A tyrosine on a strand is the only aromatic residue in the site considered here, a surface of helices, strands and loops on a TonB C-terminal domain-containing protein from Bacteroidales.

Target sequence: MVVEVLNVVEDNVNLEQQDILSSEDNLKSAQNLTYAPPVAIEEEEESEQQIFTVVEKMPEFPGGQAALLKFLATSIKYPVIAQENGIQGRVTVSFVVNKDGSVVDAEVVRGVDPSLDKEALRVVGIMPKWSPGEQRGKPVRVKYTVPVTFRLQ

Starting minibinder, 71 residues: QSWRERVRELRAELEELLERVEAEGKPLNSGSIEMLKMALLMLDPDDPDAEDYIDIIREQVAKVREFRRRQ

The two are predicted to dock like this:
């Protein structure tokens, strides 16, 4: 009856959709789509590119949050130009932790100065692999945001 | 309202939400707990840069609340 309630499904129909138009049974396939409800949606596989922000288990840097913050603080090489001009601040960097734990797509979300921003991106780019985030017990891609702090003594 | 007051107000909101989420004891909340703890690290009222994180953190909190509603 009102079964569109199960519309939790997305669009698995792409299984054969392009082939339907060019195959010998295209007419019957089109009629099947018209007369029968679509097969169960397997859209979860189309979401392999999906990037999550809140998941049941967040990605974890080797050694946890304390190790992450220590890595950021100890890996920074303060740019000489910023040091000479007294430029300080926190650069906010976002990146994606992939299903295999690799860090990709680093981007400055809130910058301070081009030299500090570039250094923050470099440090994020040399991170070791993380433990990936998980949703429903499966690894997923998760967007992570960290502050990279530049302070002069 | 000064930025320090806004930061402290948001921190209080986060601390209250974190306490509630931790008290629920649900394994599905562990990701939300980590997000809230990181957000608190970003909101240092003694750091003038903390003002710039307010909107980012409010967006993250909204996503945590939405995640909890869907469970």
């Amino acid at each position: 009856m009102v079964v569109e309630v199960l519309n939790v499904v997305e669009d698995n129909v792409n299984l054969e959709q392009q082939d339907i138009l060019s195959s010998e049974d295209n007419l019957k396939s089109a009629q099947n789509l018209t007369y029968a409800p679509p097969v169960a949606i397997e859209e979860e596989e189309e979401s392999e590119q999906q990037i999550f922000t809140v998941v049941e288990k967040m990605p974890e840097f080797p050694g946890g949050q304390a190790a992450l913050l220590k890595f950021l603080a100890t890996s920074i090489k303060y740019p000489v130009i910023a040091q000479e001009n007294g430029i300080q601040g926190r650069v906010t960097v976002s990146f994606v932790v992939n299903k295999d734990g690799s860090v990709v797509d680093a981007e400055v979300v809130r910058g301070v100065d081009p030299s500090l921003d570039k250094e923050a991106l470099r440090v994020v780019g040399i991170m070791p692999k993380w433990s990936p985030g998980e949703q429903r017990g499966k690894p997923v891609r998760v967007k992570y945001t960290v502050p990279v702090t530049f302070r002069l003594q | 309202q000064s930025w320090r007051e806004r930061v402290r107000e948001l921190r209080a909101e986060l601390e209250e939400l974190l306490e509630r989420v931790e008290a629920e004891g649900k394994p599905l909340n562990s990701g939300s707990i980590e997000m809230l703890k990181m957000a608190l690290l970003m909101l240092d009222p003694d750091d003038p840069d903390a003002e710039d994180y307010i909107d980012i953190i409010r967006e993250q909190v909204a996503k945590v609340r939405e995640f909890r509603r869907r469970q």

All structures and binding outcomes here are computational predictions, not measurements. Mutations are always in the binder, and each variant is compared with its parent, the best design so far.

## Variant 1

The binder is changed by Leu28 to Val, Lys63 to Ser and Phe67 to Lys, and predicted binding is impaired. Position 28 lies in helix 2 and the others in helix 3. Neither design docks reliably, so contacts cannot explain the decline.

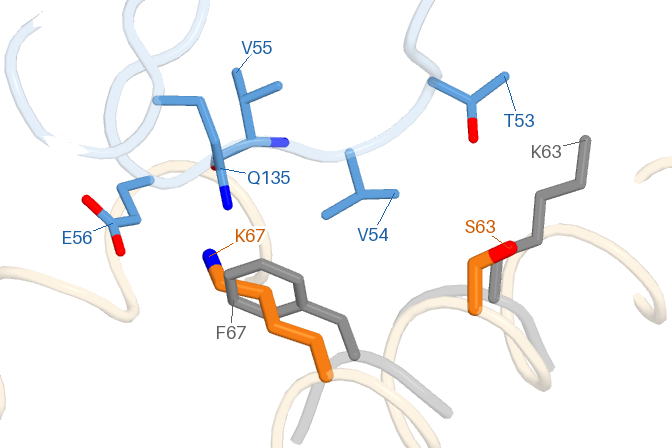
Phe67 to Lys and Lys63 to Ser, with old side chains gray, new ones orange and target residues, including Val54, Val55 and Glu56, blue. Here and below, any dashes link polar atoms that lie close in one sampled model; only those that persist from model to model count as bonds in the text.

## Variant 2

As a result of Met35 to Leu, Met42 to Asp and Phe67 to Leu, modelled affinity decreases. Helix 2 loses two methionines and helix 3 an aromatic ring. The binding mode remains uncertain, and no single mutation can be blamed.

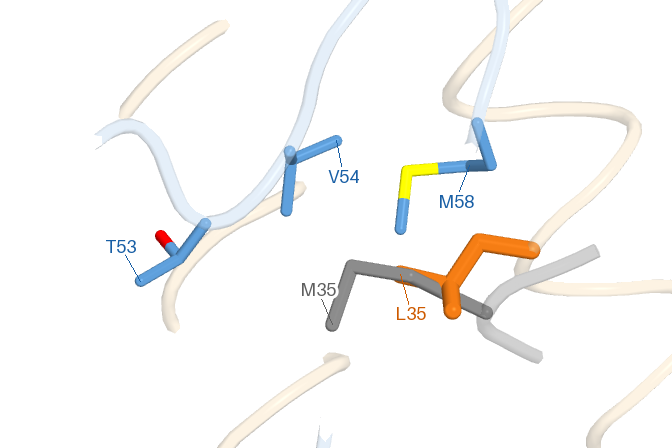
Met35 to Leu, with target Thr53, Val54 and Met58.

## Variant 3

If Asp49 to Arg is tested, it is expected to fall behind the parent. The mutation reverses a charge early in helix 3, but there is no dependable structure from which to interpret it.

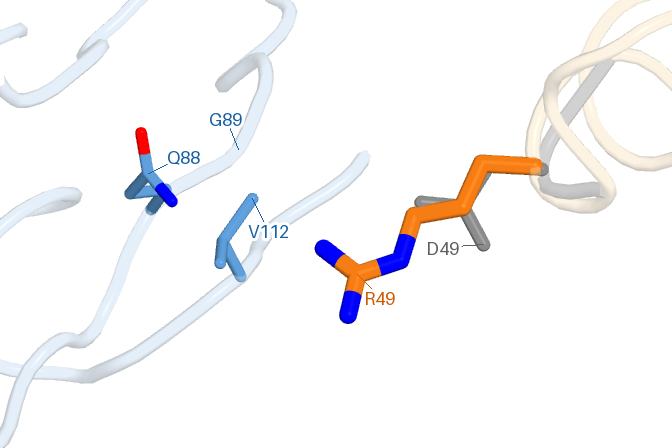
Asp49 to Arg, with target Gln88, Gly89 and Val112 and the old binder overlaid on the new pose.

## Variant 4

Changing Phe67 to Gln impairs computed binding. A polar amide replaces the ring in helix 3. Losing hydrophobic surface may matter, although the binder's placement is still unresolved.

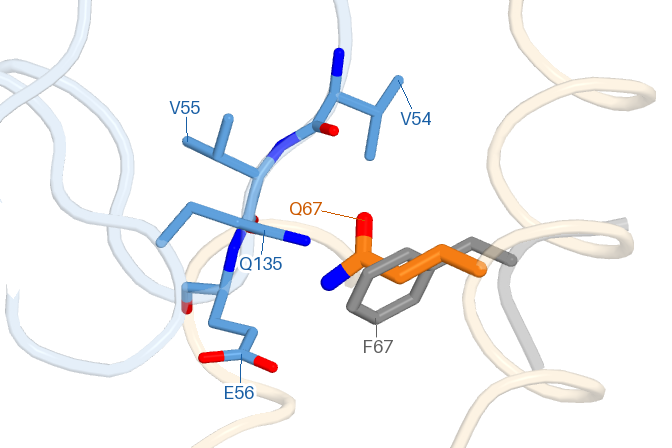
Phe67 to Gln, with target Val54, Val55, Glu56 and Gln135.

## Variant 5

With Ser32 to Pro, predicted affinity holds about level. The binder can now be placed, with this helix 2 proline just grazing target Val54, Val55 and Glu56. The starting design remains the parent.

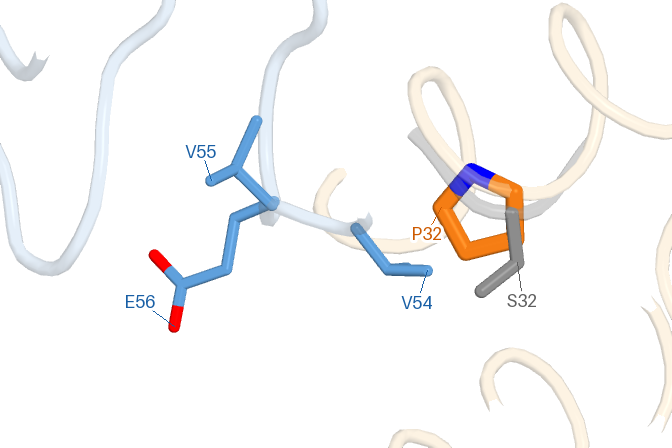
Ser32 to Pro, with target Val54, Val55 and Glu56.

## Variant 6

Asp52 to Gln is expected to trail the parent in a binding test. Helix 3 exchanges a short acid for a longer, neutral side chain, and neither design offers trustworthy contacts to explain the cost.

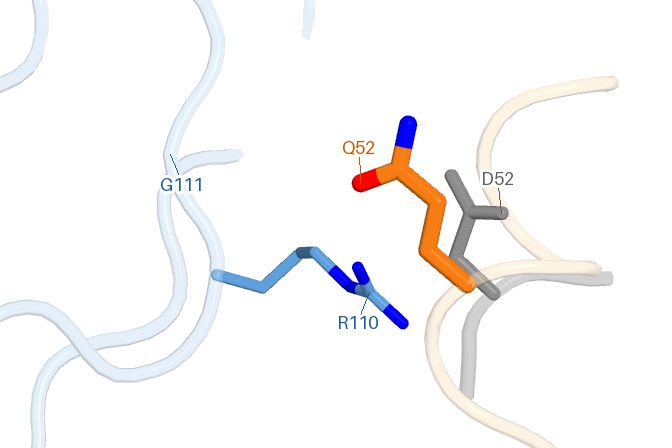
Asp52 to Gln, with target Arg110 and Gly111.

## Variant 7

The binder is changed by Glu34 to Ser, and what follows is enhanced predicted binding. Unlike its parent, the variant settles into a defined pose, with Ser34 in helix 2 lightly touching target Glu60, Gln65 and Tyr144. A small, neutral side chain plausibly avoids crowding and repulsion from target Glu60. This variant becomes the parent.

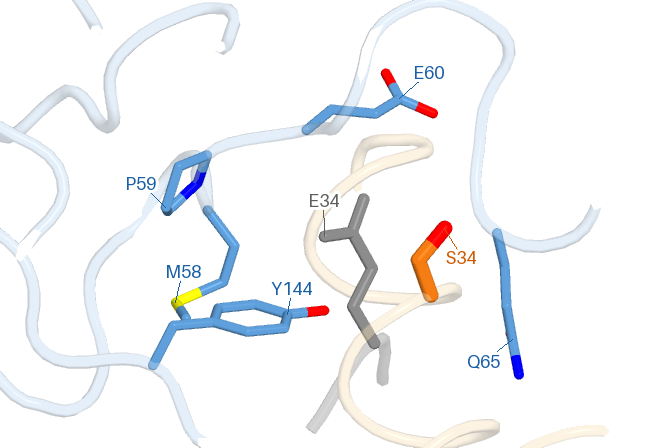
Glu34 to Ser, with target Glu60, Gln65 and Tyr144.

## Variant 8

As a result of Leu41 to Glu, computed affinity falls. In the parent, this helix 2 leucine rests against target Leu69, and its backbone hydrogen bonds to target Arg90. With glutamate the pose becomes uncertain, probably because a charge is poorly suited to that hydrophobic contact.

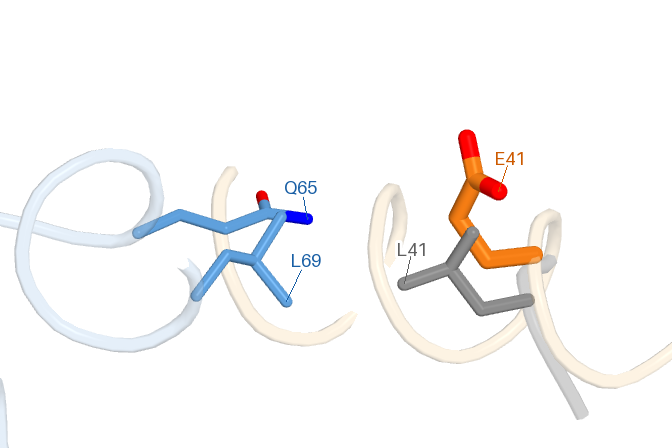
Leu41 to Glu, with target Gln65 and Leu69.

## Variant 9

If tested, Asp52 to Glu is predicted to come out behind the parent. Asp52 forms a salt bridge with target Arg110, whereas the variant has no reliable placement. Since glutamate keeps the charge and glutamine also fares worse, the shorter reach of aspartate may be what matters.

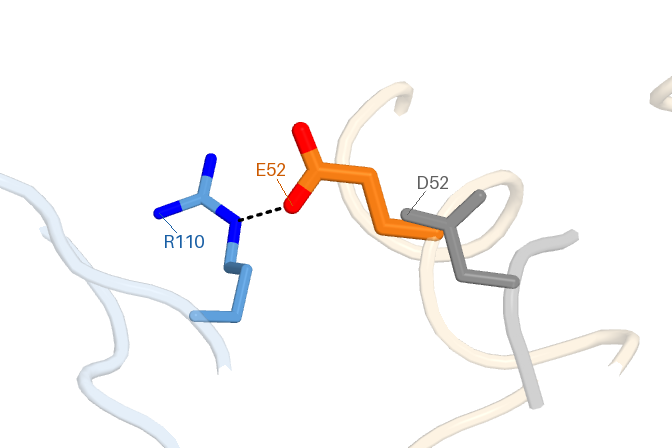
Asp52 to Glu, with target Arg110.

## Variant 10

Combining Ser30 to Ala, Met38 to Tyr and Asp52 to Glu severely impairs modelled binding. In the parent's helix 2, Ser30 hydrogen bonds to target Glu60, and Met38 lies against target Leu68 and Pro147. The variant no longer docks convincingly. Alanine lacks the serine hydroxyl, and Glu52 is unfavorable alone, but each mutation's share of the loss is unknown.

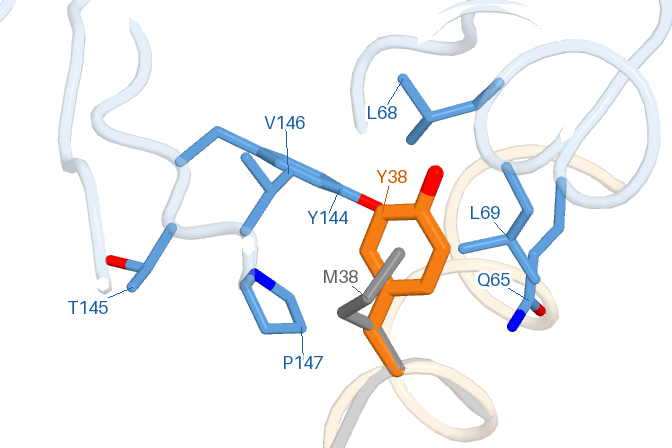
Met38 to Tyr, with target Gln65, Leu68, Leu69 and Pro147 and the variant overlaid on the earlier pose.

## Variant 11

As a result of Ile56 to Glu, predicted affinity increases. The helix 3 isoleucine has no lasting contact with the target, whereas glutamate hydrogen bonds to target Thr145. This new polar contact appears to outweigh the loss of packing between binder Lys37 and target Gln65. Glu56 is carried forward alongside Ser34.

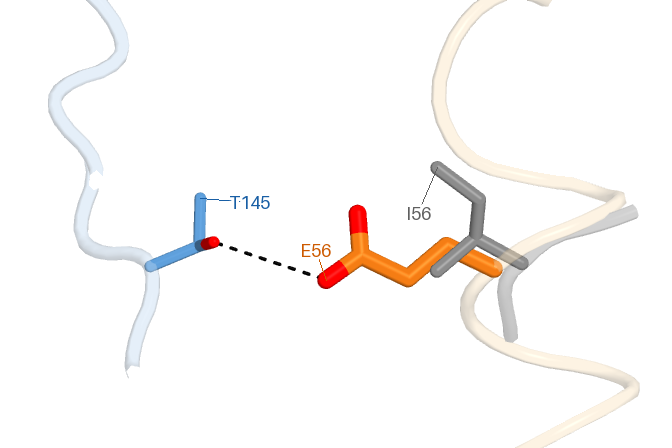
Ile56 to Glu, with target Thr145.

## Variant 12

Leu28 to Asn is expected to finish far behind the parent. Leucine makes no persistent contact, while asparagine leans on target Glu56 and the binder shifts. Binder Ser30 and Gly31 gain hydrogen bonds to the backbone of target Glu56, and binder Met38 meets target Gln65.

However, binder Asn29 loses its own bond to that backbone and its packing against target Lys57, and Ser30 releases target Glu60. The original network seems to be worth more than its replacement.

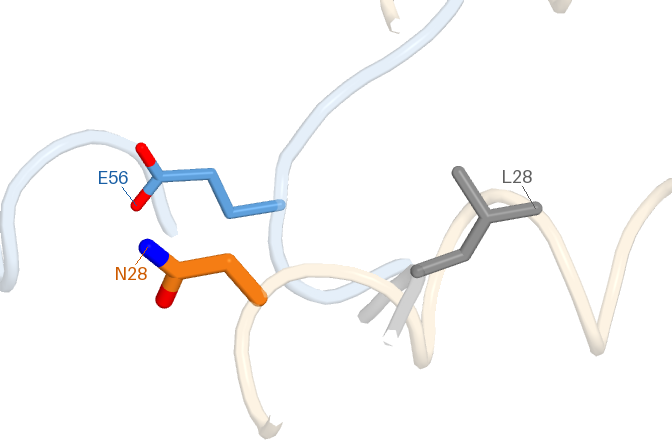
Leu28 to Asn, with target Glu56 and the old binder overlaid on the new pose.

## Variant 13

The change of Phe67 to His weakens computed binding. Phenylalanine covers target Val54, Val55 and Glu56, but histidine retains only the last, although binder Lys37 regains target Gln65. The two valines probably prefer a large nonpolar ring, consistent with the declines in variants carrying Lys, Leu or Gln here.

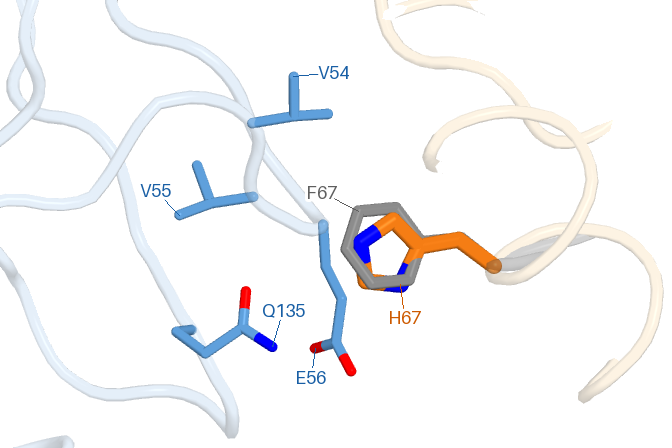
Phe67 to His, with target Val54, Val55, Glu56 and Gln135.

## Variant 14

With Gly31 to Lys, modelled affinity drops sharply. This helix 2 glycine skims target Met58, Pro59 and Glu60, and the lysine variant loses its defined pose. There is probably no room for a long, charged side chain so close to the target loop.

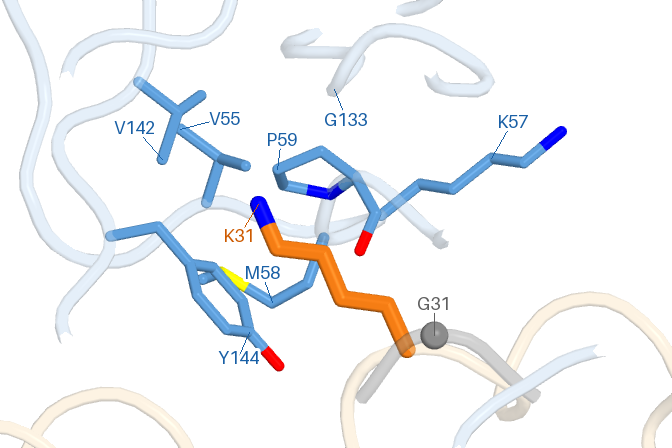
Gly31 to Lys, with target Lys57, Met58, Pro59 and Tyr144 and the variant overlaid on the earlier pose.

## Variant 15

If Tyr53 to Ala is tested, the prediction puts it behind the parent. The helix 3 tyrosine both presses against target Thr92 and hydrogen bonds to it. Alanine makes no stable contact, presumably because it is too short to reach the strand.

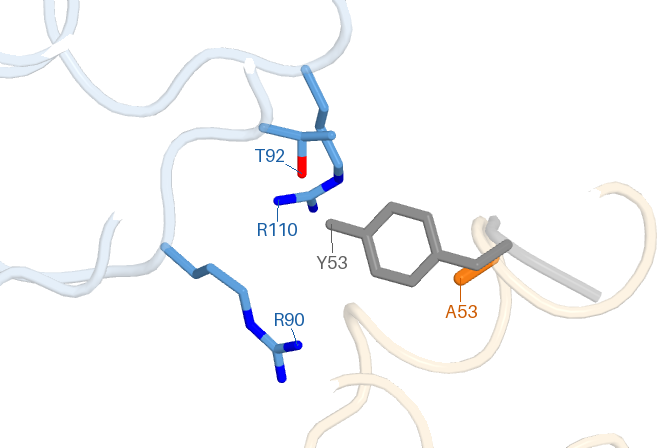
Tyr53 to Ala, with target Arg90, Thr92 and Arg110.

## Variant 16

The binder is changed by Leu28 to Asn, Ser32 to Leu and Met38 to Tyr, and predicted binding is greatly enhanced. Where Met38 contacts target Leu68 and Pro147, Tyr38 also reaches target Gln65, Leu69, Leu72 and Val146 and hydrogen bonds to the Pro147 backbone. Position 28, previously unengaged, now rests on target Lys57. Leu32 brushes only target Met58, whereas serine grazes target Val55 through Met58.

The binder also repositions. Its Ser34 meets target Gln65, its Met42 lies against target Arg90, and its Asp47 forms a salt bridge with target Arg151. Binder Asn29 loses target Glu56 and Lys57, and binder Met35 leaves target Met58.

A ring tipped with a hydroxyl plausibly suits this largely hydrophobic patch with a backbone partner at its edge. Yet Tyr38 also occurs in the much poorer variant 10, Asn28 alone is strongly unfavorable, and Leu32 is never tried alone. The gain therefore belongs to the combination, and all three mutations are carried forward.

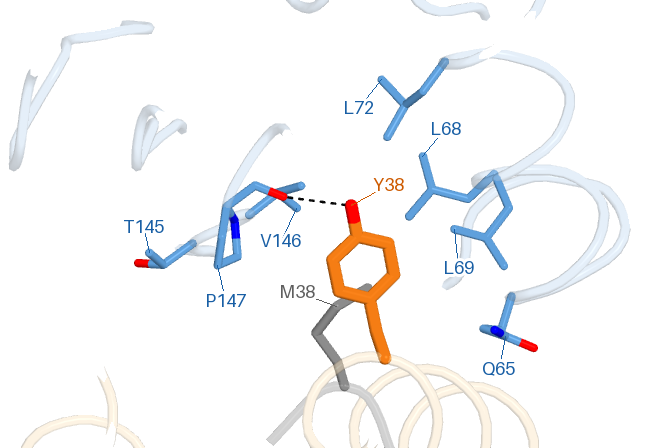
Met38 to Tyr, with target Gln65, Leu68, Leu69, Leu72, Val146 and Pro147.

## Variant 17

As a result of Val64 to Ile, computed affinity rises. Both side chains make only glancing contact from helix 3 to target Val54, so local contacts do not explain the gain. Binder Met35 recovers its packing against target Met58, suggesting an indirect effect of the added bulk. Ile64 is kept.

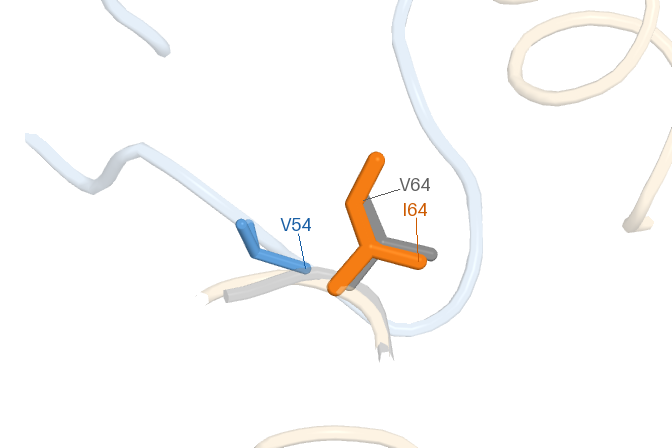
Val64 to Ile, with target Val54.

## Variant 18

Ala50 to Trp is expected to test far below the parent. The helix 3 alanine scarcely reaches target Arg90, while tryptophan lies against it. The binder moves, and its Tyr53 loses both the hydrogen bond to target Thr92 and contact with target Pro147. The bulky ring probably pushes this part of the interface out of alignment.

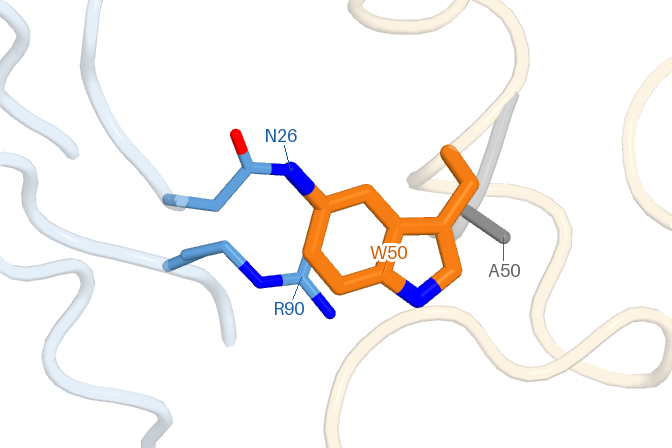
Ala50 to Trp, with target Asn26 and Arg90 and the old binder overlaid on the new pose.

## Final design

Variant 17 is the best overall, with a confidently modelled interface and far better predicted binding than the start. It carries Leu28 to Asn, Ser32 to Leu, Glu34 to Ser, Met38 to Tyr, Ile56 to Glu and Val64 to Ile.

Final sequence: QSWRERVRELRAELEELLERVEAEGKPNNSGLISMLKYALLMLDPDDPDAEDYIDEIREQVAKIREFRRRQ

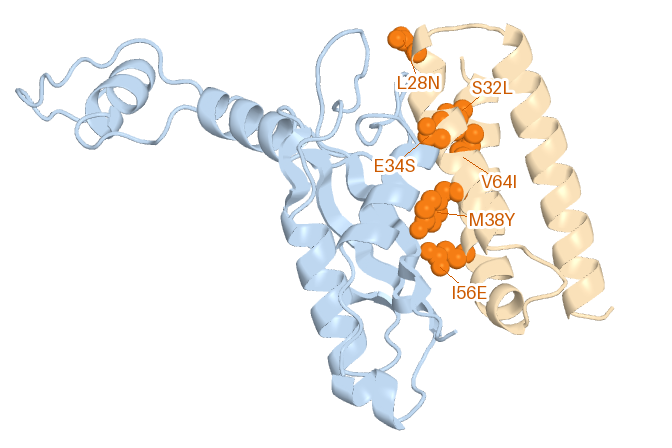
The final complex, with the target pale blue, the binder pale orange and side chains that differ from the start as orange spheres.

## What the predictions favor

Along binder helix 2, the predictions favor hydrophobic packing. Tyr38, in combination with Asn28 and Leu32, sits among the target's helical leucines and Pro147. Binder Leu41 covers target Leu69, binder Met35 meets target Met58 and Tyr144, and binder Met42 meets target Arg90 and Pro147. Near target Glu60, small binder residues are preferred: hydrogen-bonding serines at 30 and 34, and glycine at 31.

Acids face the target's arginines. In the final model, binder Asp47 pairs with target Arg90 and Arg151, binder Asp49 with target Arg151, and binder Glu56 with target Arg110, which binder Asp52 now contacts through a backbone hydrogen bond. Helix 3 also does best with Tyr53 reaching target Thr92, isoleucine at 64, and Phe67 over target Val54 and Val55.

The predictions disfavor glutamate at binder positions 34, 41 and 52, bulky side chains at 31 and 50, arginine at 49, truncation at 53, polar replacements at 67, and Asn28 introduced on its own.